# Designing a nanobody against a Rieske protein

The target is a Rieske (2Fe-2S) protein from Gammaproteobacteria, or possibly one domain of it.

Target sequence: MERELCALADIPDGGTRGIRLQPGARYADLVLARRGAQVYAYRNSCPHTGAPMERESGDDDFLDYQGLHIQCGIHAAIFRFEDGFCLWGPCARRRLEAVAVRIDDGRVIALDVRPWLRD

Starting nanobody sequence: EVQLVESGGGLVQPGGSLRLSCTASGMISDSYNMGWYRQAPGNQRELAATIFGDGSTLYADSVKGRFTISRDKNTVYLQMNSLKPEDTAVYYCHLIQEINPYTIGQYWGQGTQVTVSS

The two are predicted to dock like this:
């Protein structure tokens, strides 16, 4: 079941964005990371505890200080954009769970959202 | 504070070799990783190789089999063989350590240029 997640332009270049698949969810279901025309998508679940990775300060900021890695806001684990590999933290050498996406006419489309729906 | 000093960059012809070194000094914890990132013109900085505290290693696919990372105490080395024009980049030494259970420190060298050109 494909689903349009957002426009590519909705993700800052070199940045991240949380996506909620159902309205009103407290936490994002997916984390998107963008470099140029490339988007990488992951389940918003830290491999350490399964917890959502949002910082207490709010939405859509899943970056480390230098803007080079995805960072879990709870235990400061950091992950590569390209493959979700954990470079540091309690989940070292594990990966974020990748979500297959494509870019189509400036839109980011998830190829199958069924595994990420909560019902 | 942590300071990282790189050396060993330079100009080399395709197929050649270079050896980078980076020495870490300052307030370094018992548990840390060191490695090398690189940044080619027009690209973002990317991981080339890392060596973990337990001695295990990770390489970017583009350098596997050609680059070897090793460590002797606070000095990390990157042996780069069979160099290609695509390896042209500024190479940055990187150290990451735990400051406390909720805070990490990431530290970068100033970079050393590697140019692979005939």

The site combines hydrophobic strand residues of the target (Ile78, Phe85, Leu87 and Trp88) with polar and charged residues in its loops (Asp64, His69 and Arg93). The nanobody meets it with its three binding loops, CDR1 to CDR3, and part of its framework. Residues are numbered sequentially along each chain, without an antibody numbering scheme.

All structures and binding effects here are computed, and would need experiments to confirm them. Each candidate is made from the best design so far and compared with it.

Candidate 1 has aspartate in place of Ser56, a CDR2 residue that hydrogen-bonds to target Arg93. Predicted binding is stronger, and the change is kept. Asp56 forms a salt bridge with the same arginine, whose positive charge probably favors a carboxylate over a neutral hydroxyl.

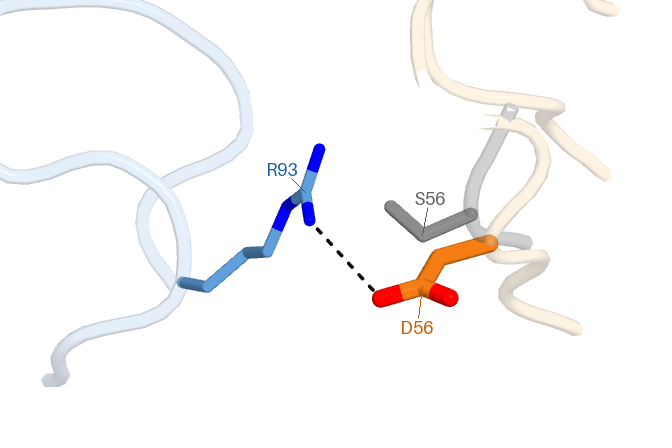
Aspartate in place of Ser56 beside target Arg93, with the old side chain gray, the new one orange and the target blue. The close-ups each come from a single predicted structure, whose polar contacts are dashed; the text goes by what most predictions agree on, which may be fewer bonds.

Candidate 2 puts aspartate in place of Glu98, which only grazes target Trp88 from CDR3. Predicted affinity is much higher, so Asp98 is carried forward. It lies against Trp88 and hydrogen-bonds to it, while binder Phe52 gains contact with target Phe85. Since the charge is unchanged, the shorter side chain seems to place the carboxylate better for the indole NH.

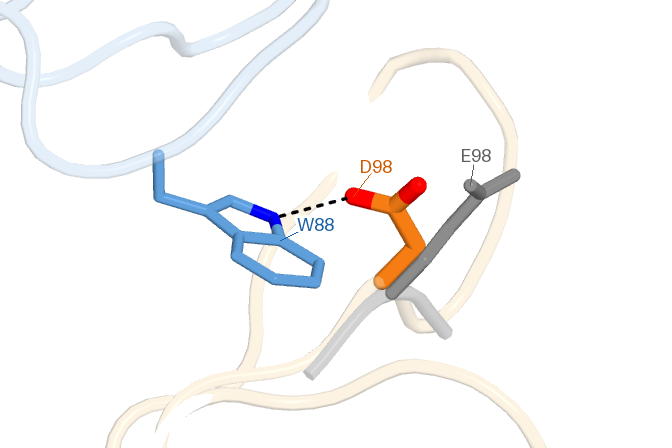
Aspartate in place of Glu98, with target Trp88.

Candidate 3 has methionine in place of Gln106, a CDR3 residue hydrogen-bonded to target Asp64. It is predicted to bind much worse, and glutamine stays. Met106 touches target Asp64 and Gln66 and makes a backbone hydrogen bond to the latter, but binder Ile96 loses target Ile78. Methionine's side chain cannot donate a hydrogen bond, which probably leaves the aspartate poorly satisfied.

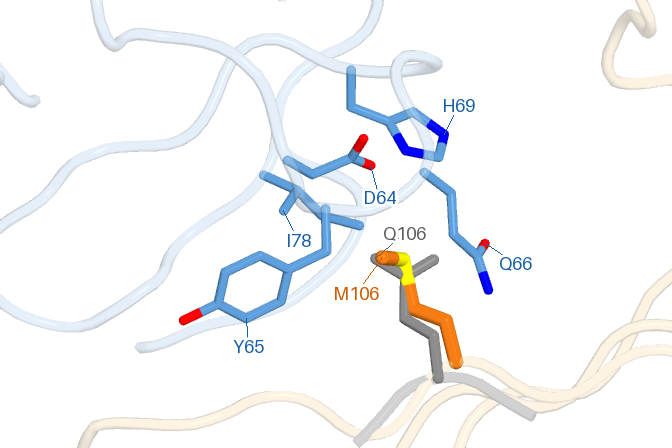
Methionine in place of Gln106, with target residues including Asp64, Gln66 and Ile78.

Candidate 4 places glutamate in CDR2 in place of Phe52, whose ring rests on target Phe85 and Arg93. Predicted binding is weaker, and the change is dropped. Glu52 forms a salt bridge with Arg93 but gives up Phe85. With binder Asp54 and Asp56 already pairing with that arginine, another acid may be worth less than the ring's packing.

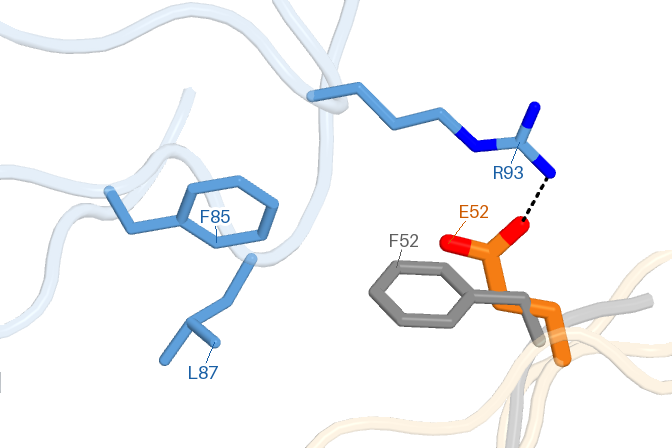
Glutamate in place of Phe52, with target Phe85, Leu87 and Arg93.

Candidate 5 combines leucine in place of Phe52 with phenylalanine in place of Tyr102, a CDR3 residue lying against target His75. The pair is predicted to be damaging, and neither is kept. Leu52 holds target Phe85 but loses Arg93, while Phe102 retains His75. Target Ile78 trades binder Ile96 for Ile104, and binder Glu46 comes near the like-charged target Glu82. Lost packing or repulsion could contribute, but the two changes cannot be separated.

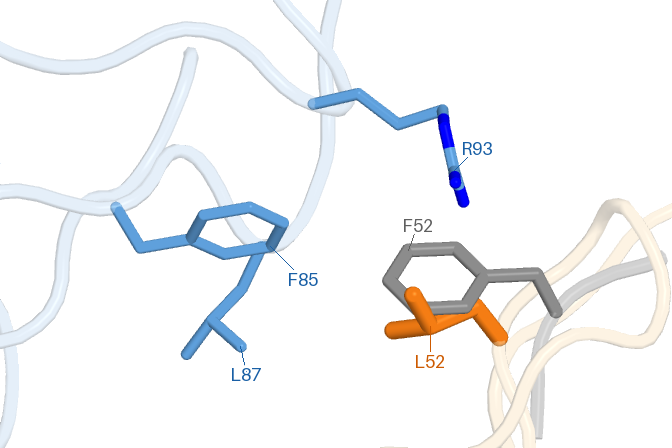
Leucine in place of Phe52, with target Phe85, Leu87 and Arg93.

Candidate 6 has glutamate in place of Tyr59, a CDR2 residue that just brushes target Arg80. The change is predicted to be tolerated, with about the same affinity, and is not carried forward. Glu59 makes no lasting contact, suggesting that this position contributes little to the interface.

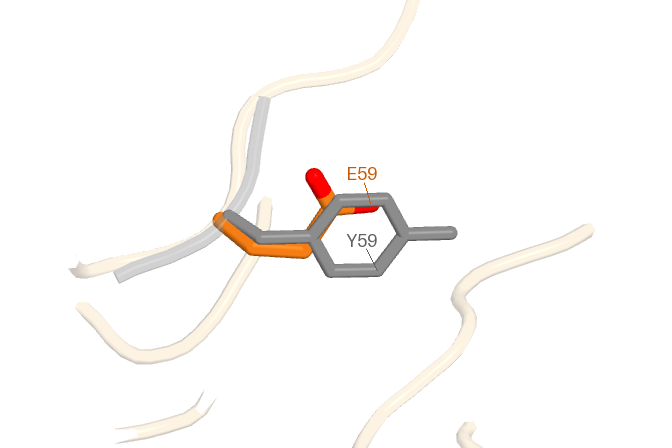
Glutamate in place of Tyr59, with no target residue close enough to draw.

Candidate 7 has tyrosine in place of Leu58 in CDR2 and phenylalanine in place of Ile96 in CDR3. The leucine touches target Phe85, and the isoleucine target Ile78 and Trp88. Predicted affinity is higher, and both changes join the best design so far. Tyr58 keeps Phe85, lies against target Arg80 and hydrogen-bonds to Arg80 and Asp83. Phe96 extends the old packing to target His69 and Leu87. Binder Ser31 and Phe52 now meet Trp88, Asp98 keeps only its hydrogen bond there, and binder Glu46 nears target Glu82. The larger rings plausibly fill the interface better, though neither can be credited alone.

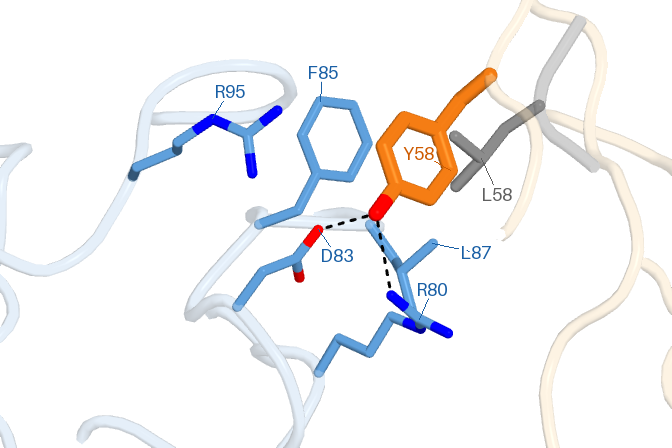
Tyrosine in place of Leu58, with target residues including Arg80, Asp83 and Phe85.

Candidate 8 puts tyrosine in place of Phe96, which sits among target His69, Ile78, Leu87 and Trp88. It is predicted to bind worse, so phenylalanine remains. Tyr96 keeps only Ile78 and Trp88. The added hydroxyl may be too bulky or too polar for this largely hydrophobic pocket.

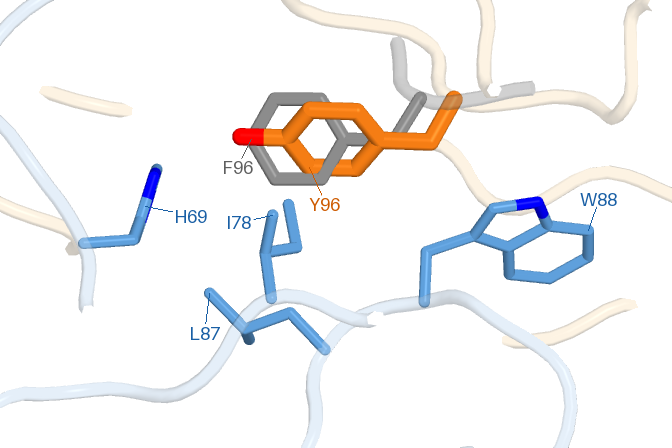
Tyrosine in place of Phe96, with target His69, Ile78, Leu87 and Trp88.

Candidate 9 has tryptophan in place of Phe96, in that same pocket. Predicted binding is much weaker, and the change is discarded. No reliable bound structure emerges, so overcrowding by the larger ring is only a possible explanation.

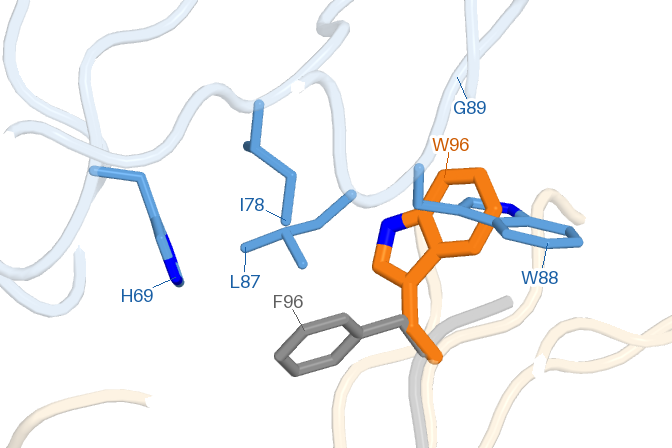
Tryptophan in place of Phe96, laid onto the earlier design's pose, with target His69, Ile78, Leu87 and Trp88.

Candidate 10 has glycine in place of Asp54, which forms a salt bridge from CDR2 to target Arg93. The change is predicted to be very damaging, and Asp54 stays. The modelled complex is too uncertain to give contacts. Glycine removes the charge and may also loosen the loop that carries binder Phe52 and Asp56.

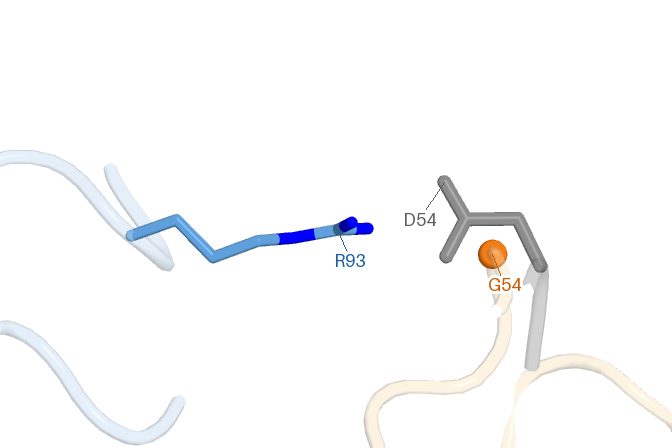
Glycine in place of Asp54, laid onto the earlier design's pose, with target Arg93.

Candidate 11 carries phenylalanine in place of Asp98 and leucine in place of Gln106, the CDR3 residues that hydrogen-bond to target Trp88 and Asp64, respectively. Predicted affinity is much lower, and both are rejected. The nanobody cannot be placed with confidence. Neither hydrophobic side chain could make the old hydrogen bond, a likely cost, although each one's share is unknown.

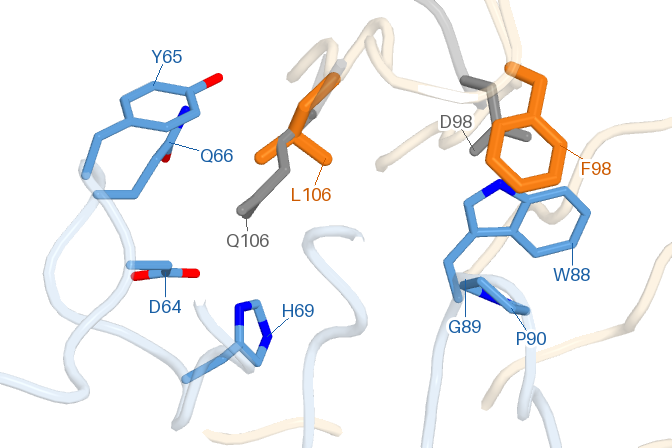
Phenylalanine in place of Asp98 and leucine in place of Gln106, laid onto the earlier design's pose, with target residues including Asp64 and Trp88.

Candidate 12 has phenylalanine in place of Tyr58, which hydrogen-bonds to target Arg80 and Asp83 and rests on Arg80 and Phe85. It is predicted to bind much worse, and tyrosine is retained. There is no dependable pose to inspect, but only the hydroxyl is removed, which suggests that its hydrogen bonds matter.

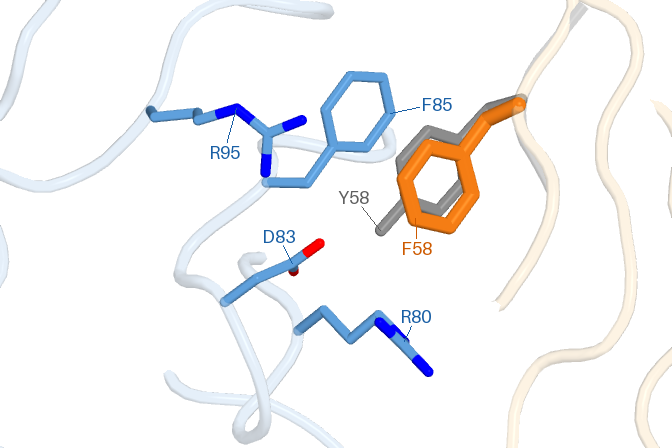
Phenylalanine in place of Tyr58, laid onto the earlier design's pose, with target Arg80, Asp83, Phe85 and Arg95.

Candidate 13 puts threonine in place of Tyr58, facing the same target residues. Predicted binding is much weaker, so Tyr58 stays. The bound arrangement is again uncertain. Threonine offers a hydroxyl, but is probably too short to deliver it to target Arg80 and Asp83, and it has no ring for packing.

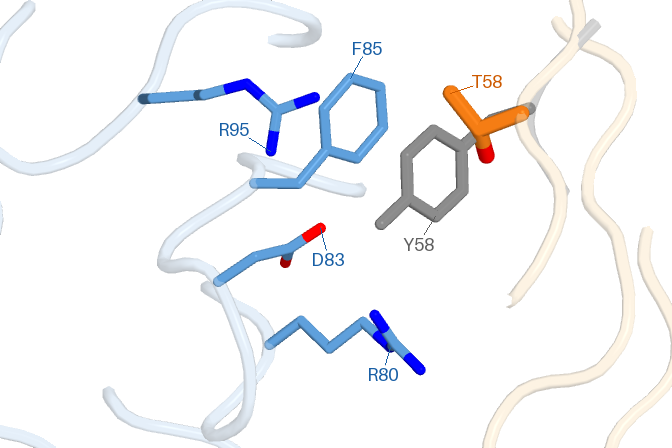
Threonine in place of Tyr58, laid onto the earlier design's pose, with target Arg80, Asp83, Phe85 and Arg95.

Candidate 14 has leucine in place of Tyr32 in CDR1 and isoleucine in place of Thr103 in CDR3. The old residues merely skim target Trp88 and Ala76, respectively. The pair is predicted to be very damaging and is set aside. Leu32 still skims Trp88, Ile103 has no stable contact, and binder Ile104 loses target Ala77. These small differences do not explain so large an effect.

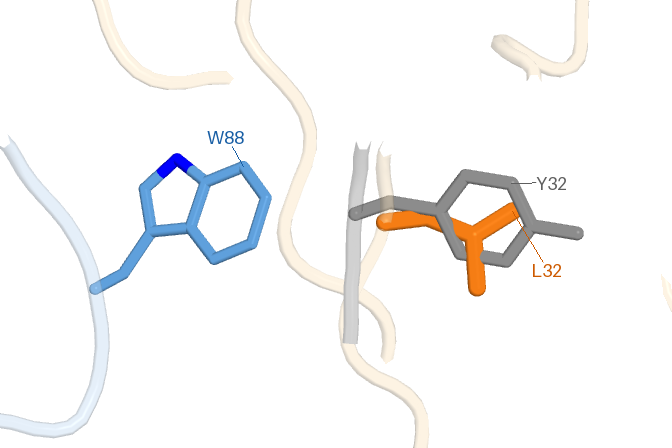
Leucine in place of Tyr32, with target Trp88.

Candidate 15 combines valine in place of Phe52 with tyrosine in place of Phe96. The first ring touches target Phe85, Trp88 and Arg93, and the second fills the pocket by target Ile78. Predicted affinity is much lower, and both phenylalanines remain. No trustworthy pose results. Tyr96 is already unfavorable alone, and the small valine probably adds a loss of packing.

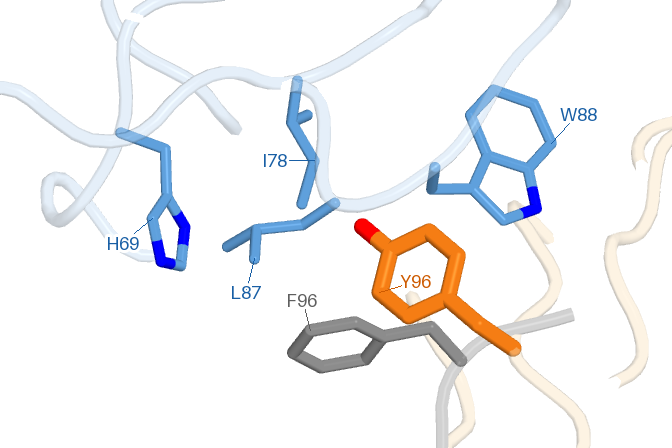
Tyrosine in place of Phe96, with target His69, Ile78, Leu87 and Trp88.

Candidate 16 has arginine in place of Asn33 in CDR1 and threonine in place of Pro101 in CDR3. The asparagine hydrogen-bonds to the backbone of target Leu87 and touches Trp88, while the proline hardly reaches target His75. Predicted binding is much weaker, and neither change is kept. Arg33 preserves the old contacts, and Thr101 grazes target His75 and Ala76. Target Trp88 gains packing from binder Asp98 but loses Ser31 and Phe52, and binder Asp56 no longer lies against target Arg93. The arginine's bulk or the loss of proline's rigidity could be responsible.

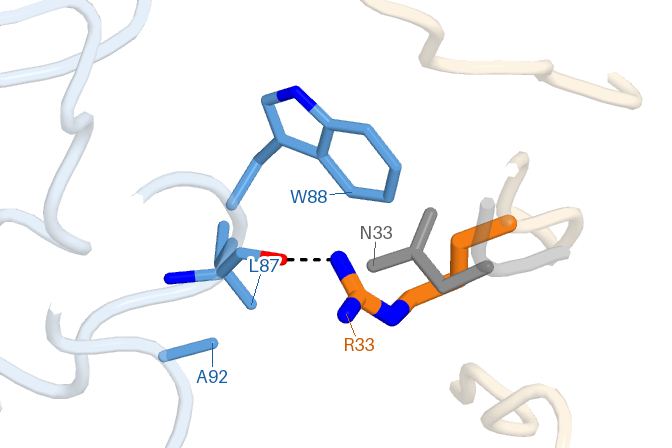
Arginine in place of Asn33, with target Leu87, Trp88 and Ala92.

Candidate 17 has leucine in place of Tyr32, at the edge of target Trp88, and leucine in place of Phe96, in the hydrophobic pocket. It is predicted to bind much worse and is dropped. Leu32 remains marginal, while Leu96 keeps target Ile78 and Trp88 but misses His69 and Leu87. Binder Ser31 and Phe52 leave Trp88 as Asp98 settles against it, and binder Ile104 loses target Ala77. An underfilled pocket is plausible, but Leu32 may also contribute.

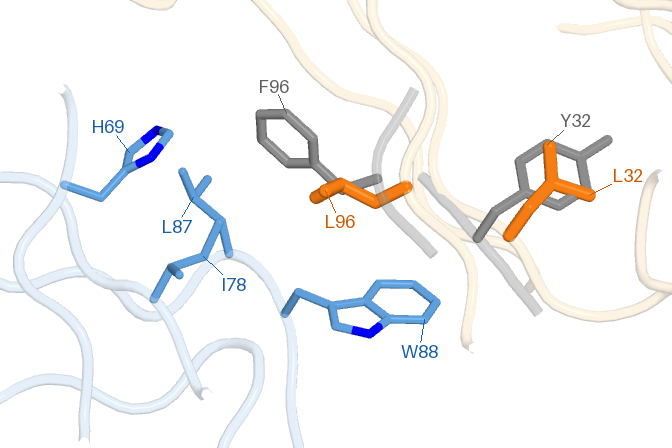
Leucine in place of both Tyr32 and Phe96, with target His69, Ile78, Leu87 and Trp88.

Candidate 18 puts lysine in place of Tyr32, which makes only glancing contact with target Trp88. Predicted affinity is much lower, and tyrosine stays. Lys32 touches Trp88 just as lightly. Binder Asp98 gains packing there while Ser31 loses it, binder Ile104 leaves target Ala77, and binder Glu46 moves away from target Glu82. The contacts offer no clear explanation, though the tyrosine may support the shape of the loops.

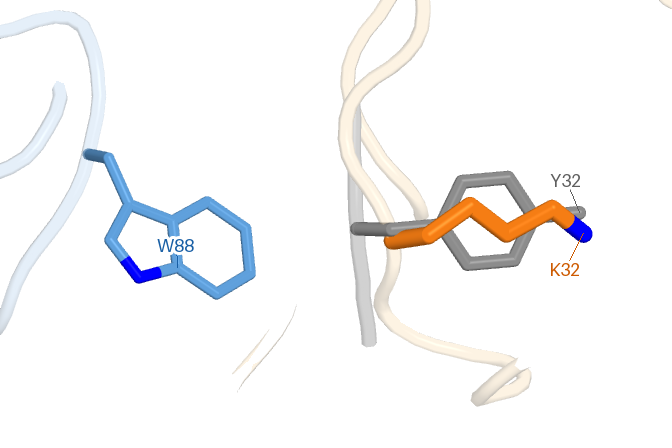
Lysine in place of Tyr32, with target Trp88.

The best design overall is candidate 7, which carries Asp56, Tyr58, Phe96 and Asp98. It is predicted to bind much better than the starting nanobody, and its interface is modelled with confidence.

Final sequence: EVQLVESGGGLVQPGGSLRLSCTASGMISDSYNMGWYRQAPGNQRELAATIFGDGDTYYADSVKGRFTISRDKNTVYLQMNSLKPEDTAVYYCHLFQDINPYTIGQYWGQGTQVTVSS

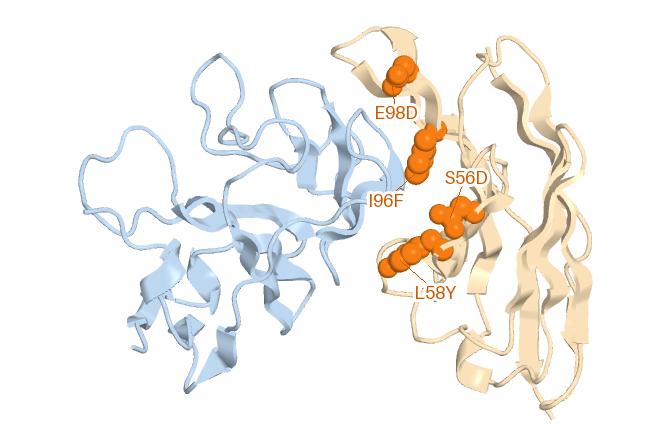
The final complex, with the target pale blue, the binder pale orange and the side chains that differ from the start as orange spheres.

## What this target wants from a binder

The predictions favor aromatic rings on the target's hydrophobic strands. Phenylalanine suits binder position 96, between target His69, Ile78, Leu87 and Trp88, and position 52, against target Phe85, Trp88 and Arg93. Binder position 58 favors tyrosine, whose hydroxyl reaches target Arg80 and Asp83.

Around these rings, the predictions favor matched polar partners: binder Asp54 and Asp56 for target Arg93, the short Asp98 for target Trp88, and Gln106 for target Asp64. Binder Asn33 and the framework residues Tyr37 and Trp108 also make hydrogen bonds, although no candidate isolates their value.

The predictions argue against enlarging the ring at binder position 96, trading the ring at 52 for another acid, or removing the polar groups at 54, 58 and 106. They also favor keeping binder Tyr32, since a residue with little target contact is not always free to change.